# Antibody variants against an MmcQ/YjbR family protein

Our target is an MmcQ/YjbR family DNA-binding protein from Bacillota: MERQELINLVLELTNSYEDYPFNNNKREKILWTAIRQKSNKKIICLIFEKDNVLLIDLKLSPEHGEEARQISGVFPGYHMNKTHWNTVSVNHTSLTQEGLIQMIKESDKLTQK

We start from this antibody Fv, numbered sequentially along each chain: VH: QVQLQESGPGLVKPSETLSLTCTVSGFIISYFALHWVRQAPGKGLEWLGVIGLEDNKSYNTPFTSRLTISVDTSKNQFSLKLSSVTAADTAVYYCAREDDDSFAHWGQGTLVTVSS VL: EIVLTQSPDFQSVTPKEKVTITCRASQSVSNYLHWYQQKPDQSPKLLIKHASTLESGIPSRFSGSGSGTDFTLTINSLEAEDAATYYCQQDYRPPYTFGQGTKLEIK

Predicted structure:
């Protein structure tokens, strides 16, 4: 899965828009794509590449996050609150595409008011 | 190069609010998760809290009611406010930047003494 | 809260000896365990990240191992400048916690 495909997948599953916070840097190492709720502007996910690995930060309940981290390629959230946020290495994980879609939907639900 | 520097009053009276500022240079403050860590004299390190991307905050459990961490991107600063202090809050306070899940960059630390 | 317990609390060691410091977590932290060195009146200095990855600029005599709950910091040939207090720290799950520290002194 390529970066733009992942962005498009999240946009299709949610009522959201993409935003590029932190993009005023010239030589910063990470380009961040935030997918935000249209209703309240909260971040549903962060999409980025680190060391040529495509990553997505997603919010899950603490219980689900603990369970999900037993899956290869699912980690405590990078640069986010590790109680609720989790990082998925999209192209290097035992998580199925259906599992990823369910995590996106959960993050969408948890970031609604 | 990355630099962090703590500043604030060295003496705070009991029951008052401890306020510290960390001034940074060599990086864009809003791109990193930033932490406060303290060390009571002769004791170990204690994590206080983090402010992550988009003001995503998490505080150590004993401090959730007393601690506020905030960022001012226009000044390249982030701050700590700890209310209702006691002698137990006397410590060297450090700010730190998270790199790859670890604290690779630290300020020099500033001693804050809580005393009447 | 994840408690990190280091062993020993204190050790007096002879230069060129091998030193081993352990850190035990009260529950699994995967490889989200990091090691710091702190000399008197100085800030902590990152040595090892993710259990075993040596930070850039750190001498190769330092190494780390372990995963889950049991971790080890090794100094293969101790030098006088290694006299310091060593801390393990986890960031697998907030609140982030440090071990109580291990103080090394040179005989």
């Amino acid at each position: 899965m390529e970066r733009q495909e992942l962005i498009n997948l999240v946009l299709e599953l949610t009522n959201s828009y993409e935003d590029y916070p932190f993009n005023n840097n010239k030589r910063e190492k990470i380009l961040w794509t935030a997918i935000r709720q249209k209703s309240n502007k909260k971040i549903i996910c962060l999409i980025f590449e680190k060391d040529n690995v495509l990553l997505i930060d997603l919010k899950l309940s603490p219980e689900h996050g603990e369970e999900a981290r037993q899956i290869s390629g699912v980690f405590p959230g990078y640069h986010m609150n590790k109680t609720h946020w989790n990082t998925v290495s999209v192209n290097h994980t035992s998580l199925t595409q259906e599992g990823l879609i369910q995590m996106i939907k959960e993050s969408d639900k948890l970031t609604q008011k | 190069q990355v630099q962090l520097q703590e500043s604030g009053p060295g003496l705070v009276k009991p029951s008052e609010t401890l306020s510290l500022t960390c001034t940074v240079s060599g990086f864009i403050i809003s791109y990193f998760a930033l932490h406060w860590v303290r060390q009571a004299p002769g004791k170990g390190l204690e994590w206080l809290g983090v402010i992550g991307l988009e003001d995503n905050k998490s505080y150590n459990t004993p401090f959730t009611s007393r601690l506020t961490i905030s960022v001012d991107t226009s000044k390249n600063q982030f701050s700590l406010k700890l209310s209702s202090v006691t002698a137990a809050d006397t410590a060297v306070y450090y700010c730190a930047r998270e790199d790859d899940d670890s604290f690779a960059h630290w300020g020099q630390g500033t001693l804050v003494t809580v005393s009447s | 809260e994840i408690v990190l317990t280091q062993s020993p609390d204190f050790q007096s060691v002879t230069p060129k000896e091998k030193v081993t410091i352990t850190c035990r977590a009260s529950q699994s932290v995967s490889n989200y365990l990091h090691w710091y060195q702190q000399k008197p009146d100085q800030s902590p200095k990152l040595l090892i990240k993710h259990a075993s990855t040596l930070e850039s600029g750190i001498p190769s005599r330092f190494s780390g191992s372990g995963s889950g709950t049991d971790f080890t910091l090794t100094i293969n040939s101790l030098e006088a400048e290694d006299a310091a207090t060593y801390y393990c720290q986890q960031d697998y799950r907030p609140p982030y916690t440090f071990g109580q520290g291990t103080k090394l002194e040179i005989k």

All structures and binding effects here are computed predictions, which only experiments could confirm.

Round 1. With H: and L: marking the heavy and light chains, and target residues unprefixed, we begin with L:tyrosine 92 to aspartate. It is predicted to be deleterious. The tyrosine rests against Pro76 and makes a backbone hydrogen bond to Arg69. The variant has no reliable modelled placement, so we can only infer that a small, charged group suits Pro76 less than a ring does. The starting design remains our baseline.

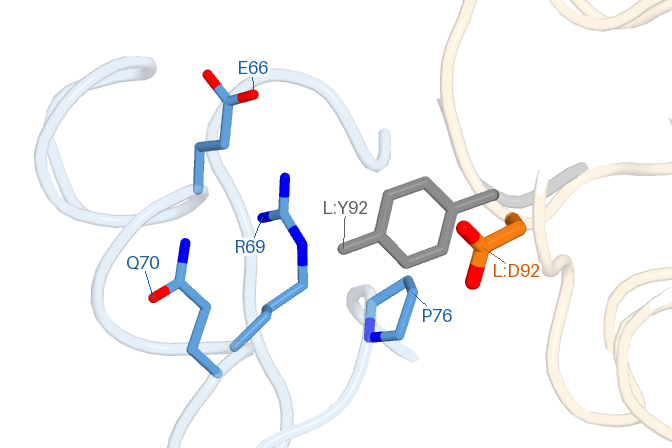
L:tyrosine 92 (gray) to aspartate (orange), with target residues including Arg69 and Pro76 in blue. Dashes in these pictures mark polar contacts in a single prediction; the discussion ignores those that don't recur across predictions.

Round 2. H:alanine 33 to proline is strongly favored by the calculation and becomes the baseline. Both residues touch His79, but now H:Tyr31 and H:Phe32 engage it too. H:Tyr31 leaves Asn25, and H:Asn56 trades Met80 and Asn81 for Lys59. A somewhat larger nonpolar residue may seat this loop better against His79.

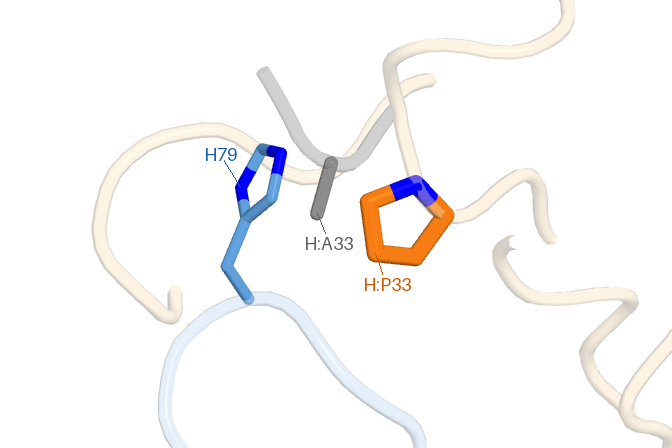
H:alanine 33 to proline, beside the target's His79.

Round 3. We combine H:aspartate 101 to serine, L:arginine 93 to lysine and L:tyrosine 96 to methionine. The calculation strongly disfavors the set. L:Lys93 preserves the salt bridge to Glu66, but Lys82 loses its salt bridge to H:Asp101 and its contacts with L:Tyr96 and L:Tyr32. That loosening probably matters, though we cannot blame any single change.

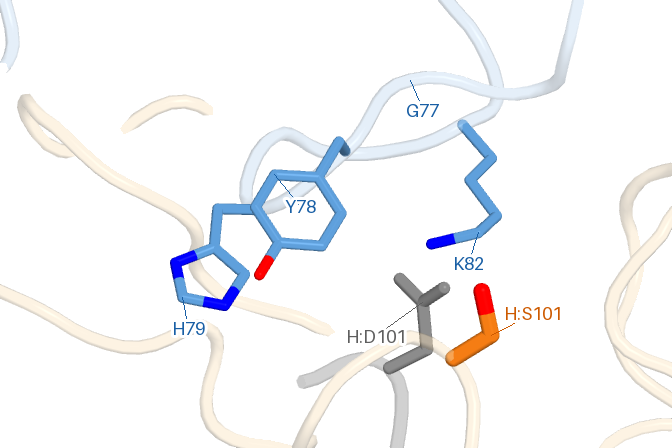
H:aspartate 101 to serine, near Tyr78 and Lys82.

Round 4. H:aspartate 101 to asparagine, on its own, is predicted to be deleterious. The similarly shaped amide still lies against Tyr78, but offers Lys82 a hydrogen bond in place of a salt bridge. This suggests that the negative charge itself counts, and we keep the aspartate.

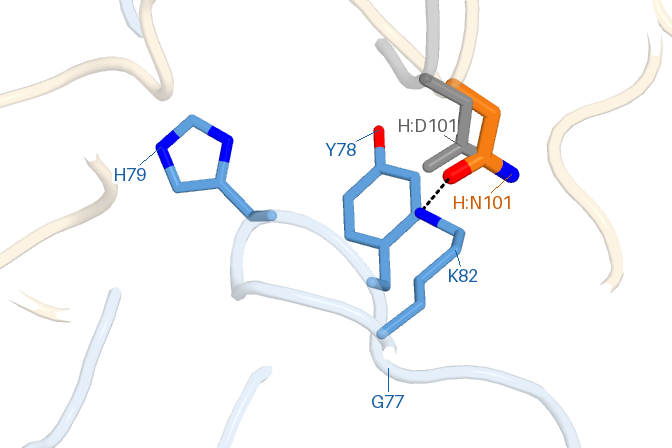
H:aspartate 101 to asparagine, with Tyr78 and Lys82.

Round 5. Next come H:serine 58 to leucine, H:aspartate 101 to phenylalanine and L:arginine 93 to histidine. Together they are predicted to be highly deleterious. The original residues hydrogen-bond to Thr83 and form salt bridges with Lys82 and Glu66, respectively. Losing those polar partnerships is a plausible cause, but the variant's structure is too uncertain to tell.

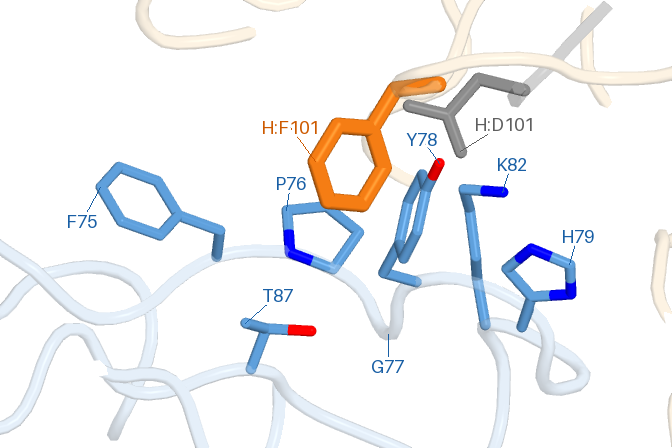
H:aspartate 101 to phenylalanine, with Phe75, Tyr78 and Lys82.

Round 6. L:arginine 93 to leucine is disfavored by the calculation. Leucine still touches Glu66 but cannot pair with its charge. The missing salt bridge apparently outweighs a backbone hydrogen bond gained between L:Tyr92 and Arg69, and the arginine stays.

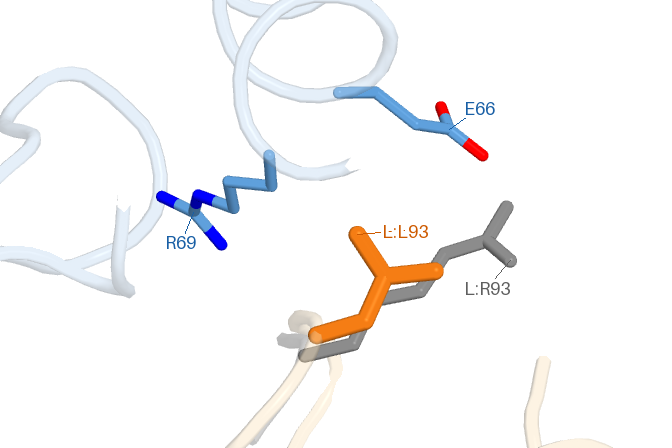
L:arginine 93 to leucine, beside Glu66 and Arg69.

Round 7. For H:glutamate 54 to arginine, the predicted effect is strongly deleterious. Glutamate forms a salt bridge with Arg36 and sits against Ile43, whereas arginine finds no lasting partner. A positive side chain is probably repelled by this patch, which also includes Lys41 and Lys42. Our baseline is still that of round 2.

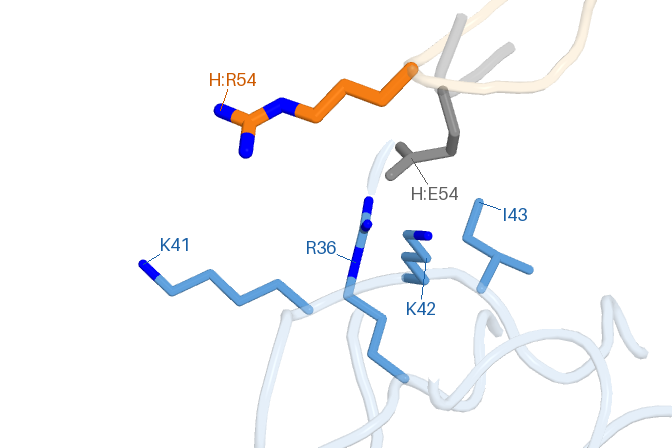
H:glutamate 54 to arginine, with Arg36, Lys41, Lys42 and Ile43.

Round 8. Now take H:tyrosine 31 to asparagine, H:phenylalanine 32 to tyrosine and L:aspartate 91 to serine. The combination is predicted to be beneficial, and all three enter the baseline. The heavy-chain pair keeps its contacts with Phe22 and His79, while L:Ser91 gives up a salt bridge to Lys82. Meanwhile, H:Asn56 leaves Lys59 for hydrogen bonds with Asn81 and Trp85. That rearrangement may offset the loss, but no individual change can take the credit.

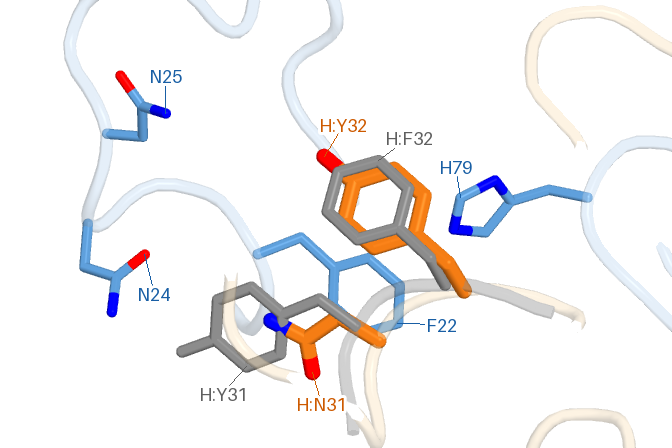
H:tyrosine 31 to asparagine and H:phenylalanine 32 to tyrosine, near Phe22 and His79.

Round 9. L:tyrosine 92 to phenylalanine is predicted to be neutral. Either ring rests on Pro76, suggesting that the hydroxyl adds little and that the ring is what the aspartate of round 1 lacks. We retain tyrosine.

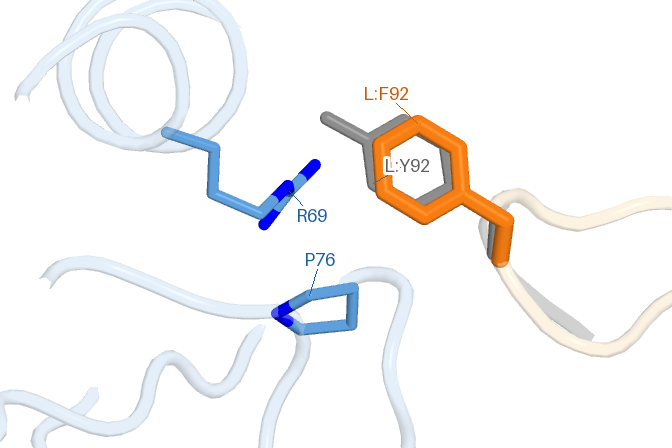
L:tyrosine 92 to phenylalanine, beside Arg69 and Pro76.

Round 10. This variant carries H:glutamate 54 to aspartate, H:phenylalanine 103 to isoleucine and L:proline 94 to aspartate. It comes out neutral in the calculation, although the antibody shifts on the target. The shorter H:Asp54 still pairs with Arg36 but loses a hydrogen bond to the Ile43 backbone. L:Asp94 gives up Thr83 and hydrogen-bonds to the Lys82 backbone, while neither residue at H:103 steadily touches the target. None is carried forward.

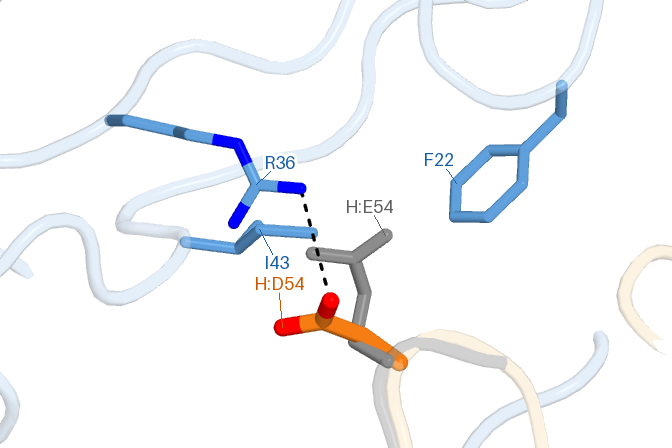
H:glutamate 54 to aspartate near Arg36 and Ile43, with the old antibody overlaid on the new pose.

Round 11. H:proline 33 to leucine has a neutral predicted effect. Leucine keeps His79 and also reaches Met80, while H:Asn56 loses its hydrogen bonds to Asn81 and Trp85. Proline stays, though the tie suggests that nonpolar bulk can serve here without proline's rigidity.

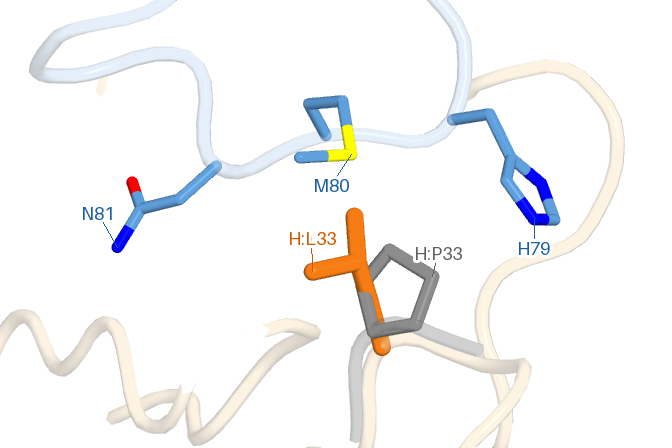
H:proline 33 to leucine, with His79, Met80 and Asn81.

Round 12. H:asparagine 56 to aspartate is favored by the calculation and joins the baseline. Aspartate preserves the contacts with Asn81 and Trp85, and adds packing and a hydrogen bond with His84. A carboxylate accepts hydrogen bonds on both oxygens, which may suit the histidine and tryptophan donors.

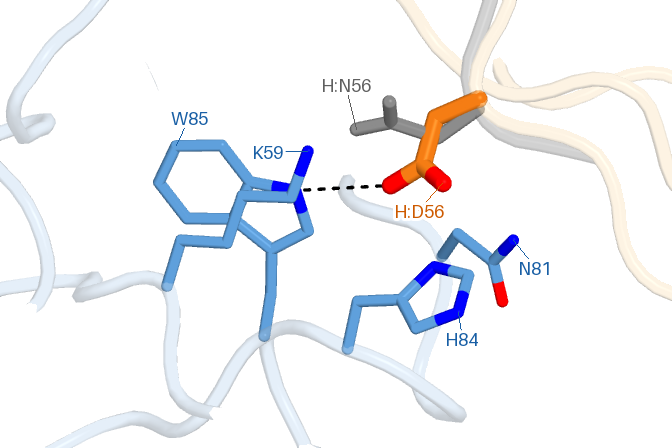
H:asparagine 56 to aspartate, among Lys59, Asn81, His84 and Trp85.

Round 13. With H:proline 33 to histidine, the prediction is deleterious. Histidine keeps His79 and Met80, adds Asn81 and hydrogen-bonds to the His79 backbone. Yet H:Tyr32 and H:Leu53 both lose His79, so the polar ring may make its contacts at its neighbors' expense. We keep proline.

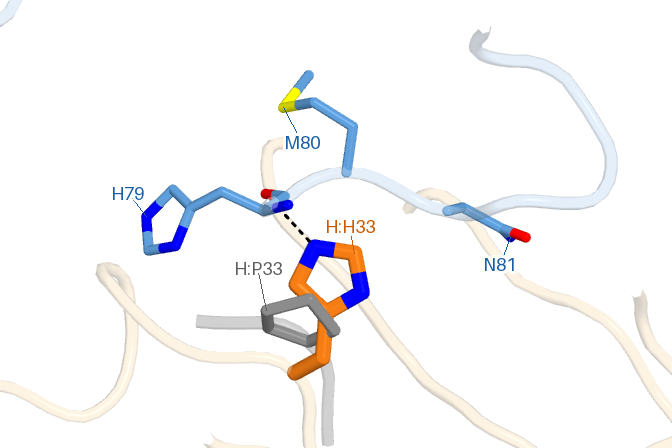
H:proline 33 to histidine, beside His79, Met80 and Asn81.

Round 14. L:tyrosine 96 to glutamate is predicted to be neutral. Tyrosine lies against Lys82, whereas glutamate only grazes it and forms no salt bridge despite the opposite charge. The contacts do not explain why this costs so little. The baseline stands.

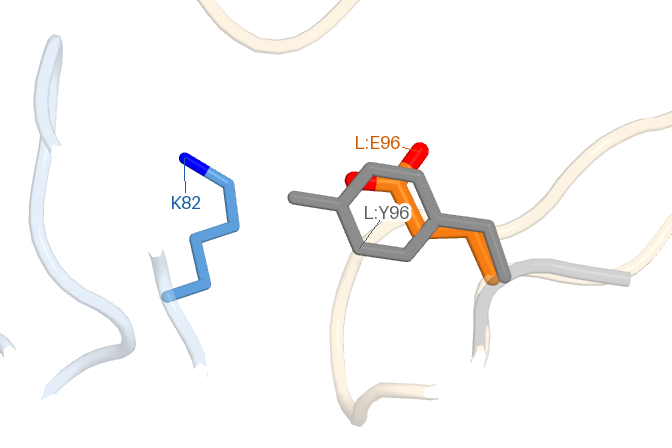
L:tyrosine 96 to glutamate, near Lys82.

Round 15. We combine H:tyrosine 32 to phenylalanine, H:aspartate 101 to glutamate and L:tyrosine 92 to phenylalanine. The calculation neither favors nor disfavors them. The rings keep His79 and Pro76, and H:Glu101 maintains the salt bridge to Lys82. Elsewhere, salt bridges from H:Glu98 to Lys82 and from H:Asp100 to Lys50 disappear without an evident net penalty. We adopt none of these changes.

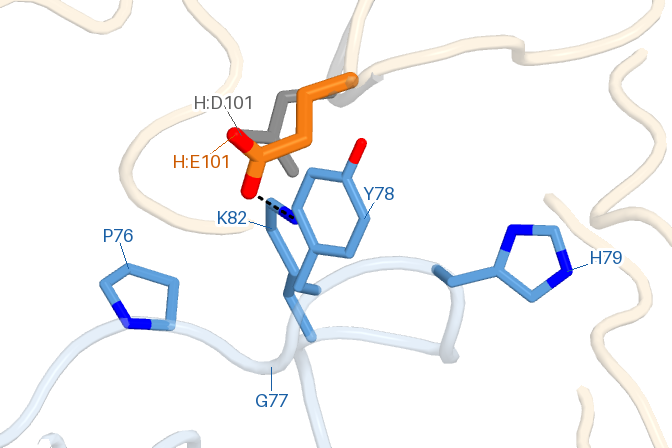
H:aspartate 101 to glutamate, with Tyr78 and Lys82.

The top-ranked variant is therefore that of round 12, which the calculation strongly favors over the start. It carries H:Asn31, H:Tyr32, H:Pro33, H:Asp56 and L:Ser91: VH: QVQLQESGPGLVKPSETLSLTCTVSGFIISNYPLHWVRQAPGKGLEWLGVIGLEDDKSYNTPFTSRLTISVDTSKNQFSLKLSSVTAADTAVYYCAREDDDSFAHWGQGTLVTVSS VL: EIVLTQSPDFQSVTPKEKVTITCRASQSVSNYLHWYQQKPDQSPKLLIKHASTLESGIPSRFSGSGSGTDFTLTINSLEAEDAATYYCQQSYRPPYTFGQGTKLEIK

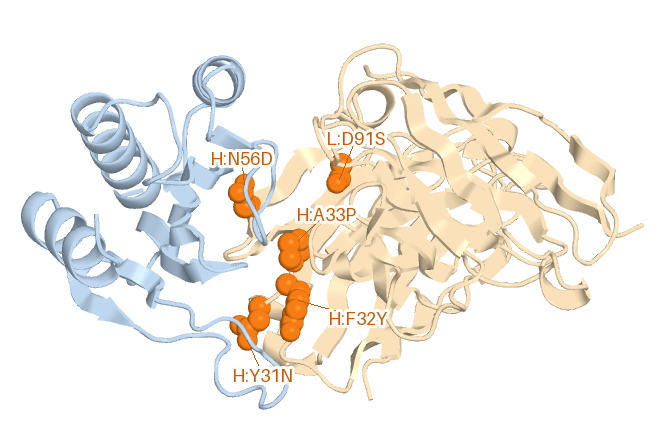
The final complex, with the target pale blue, the antibody pale orange and side chains that differ from the start as orange spheres.

So what does this target want? Along its loop at His79 and Met80, the predictions favor proline or leucine at H:33, supported by a ring at H:32 and by H:Leu53. They prefer aspartate at H:56, facing His84 and Trp85, and an aromatic ring at L:92 against Pro76. They also favor matched charges: an acid at H:54 for Arg36, an acid at H:101 for Lys82 and a basic residue at L:93 for Glu66.

The predictions argue against reversing the charge at H:54, removing it at H:101 or L:93, placing aspartate at L:92, or using alanine or histidine at H:33. Not every partner of Lys82 appears essential, since L:96 tolerates glutamate and the top variant does without an acid at L:91. And an added contact is not always favored, especially when neighboring residues lose theirs.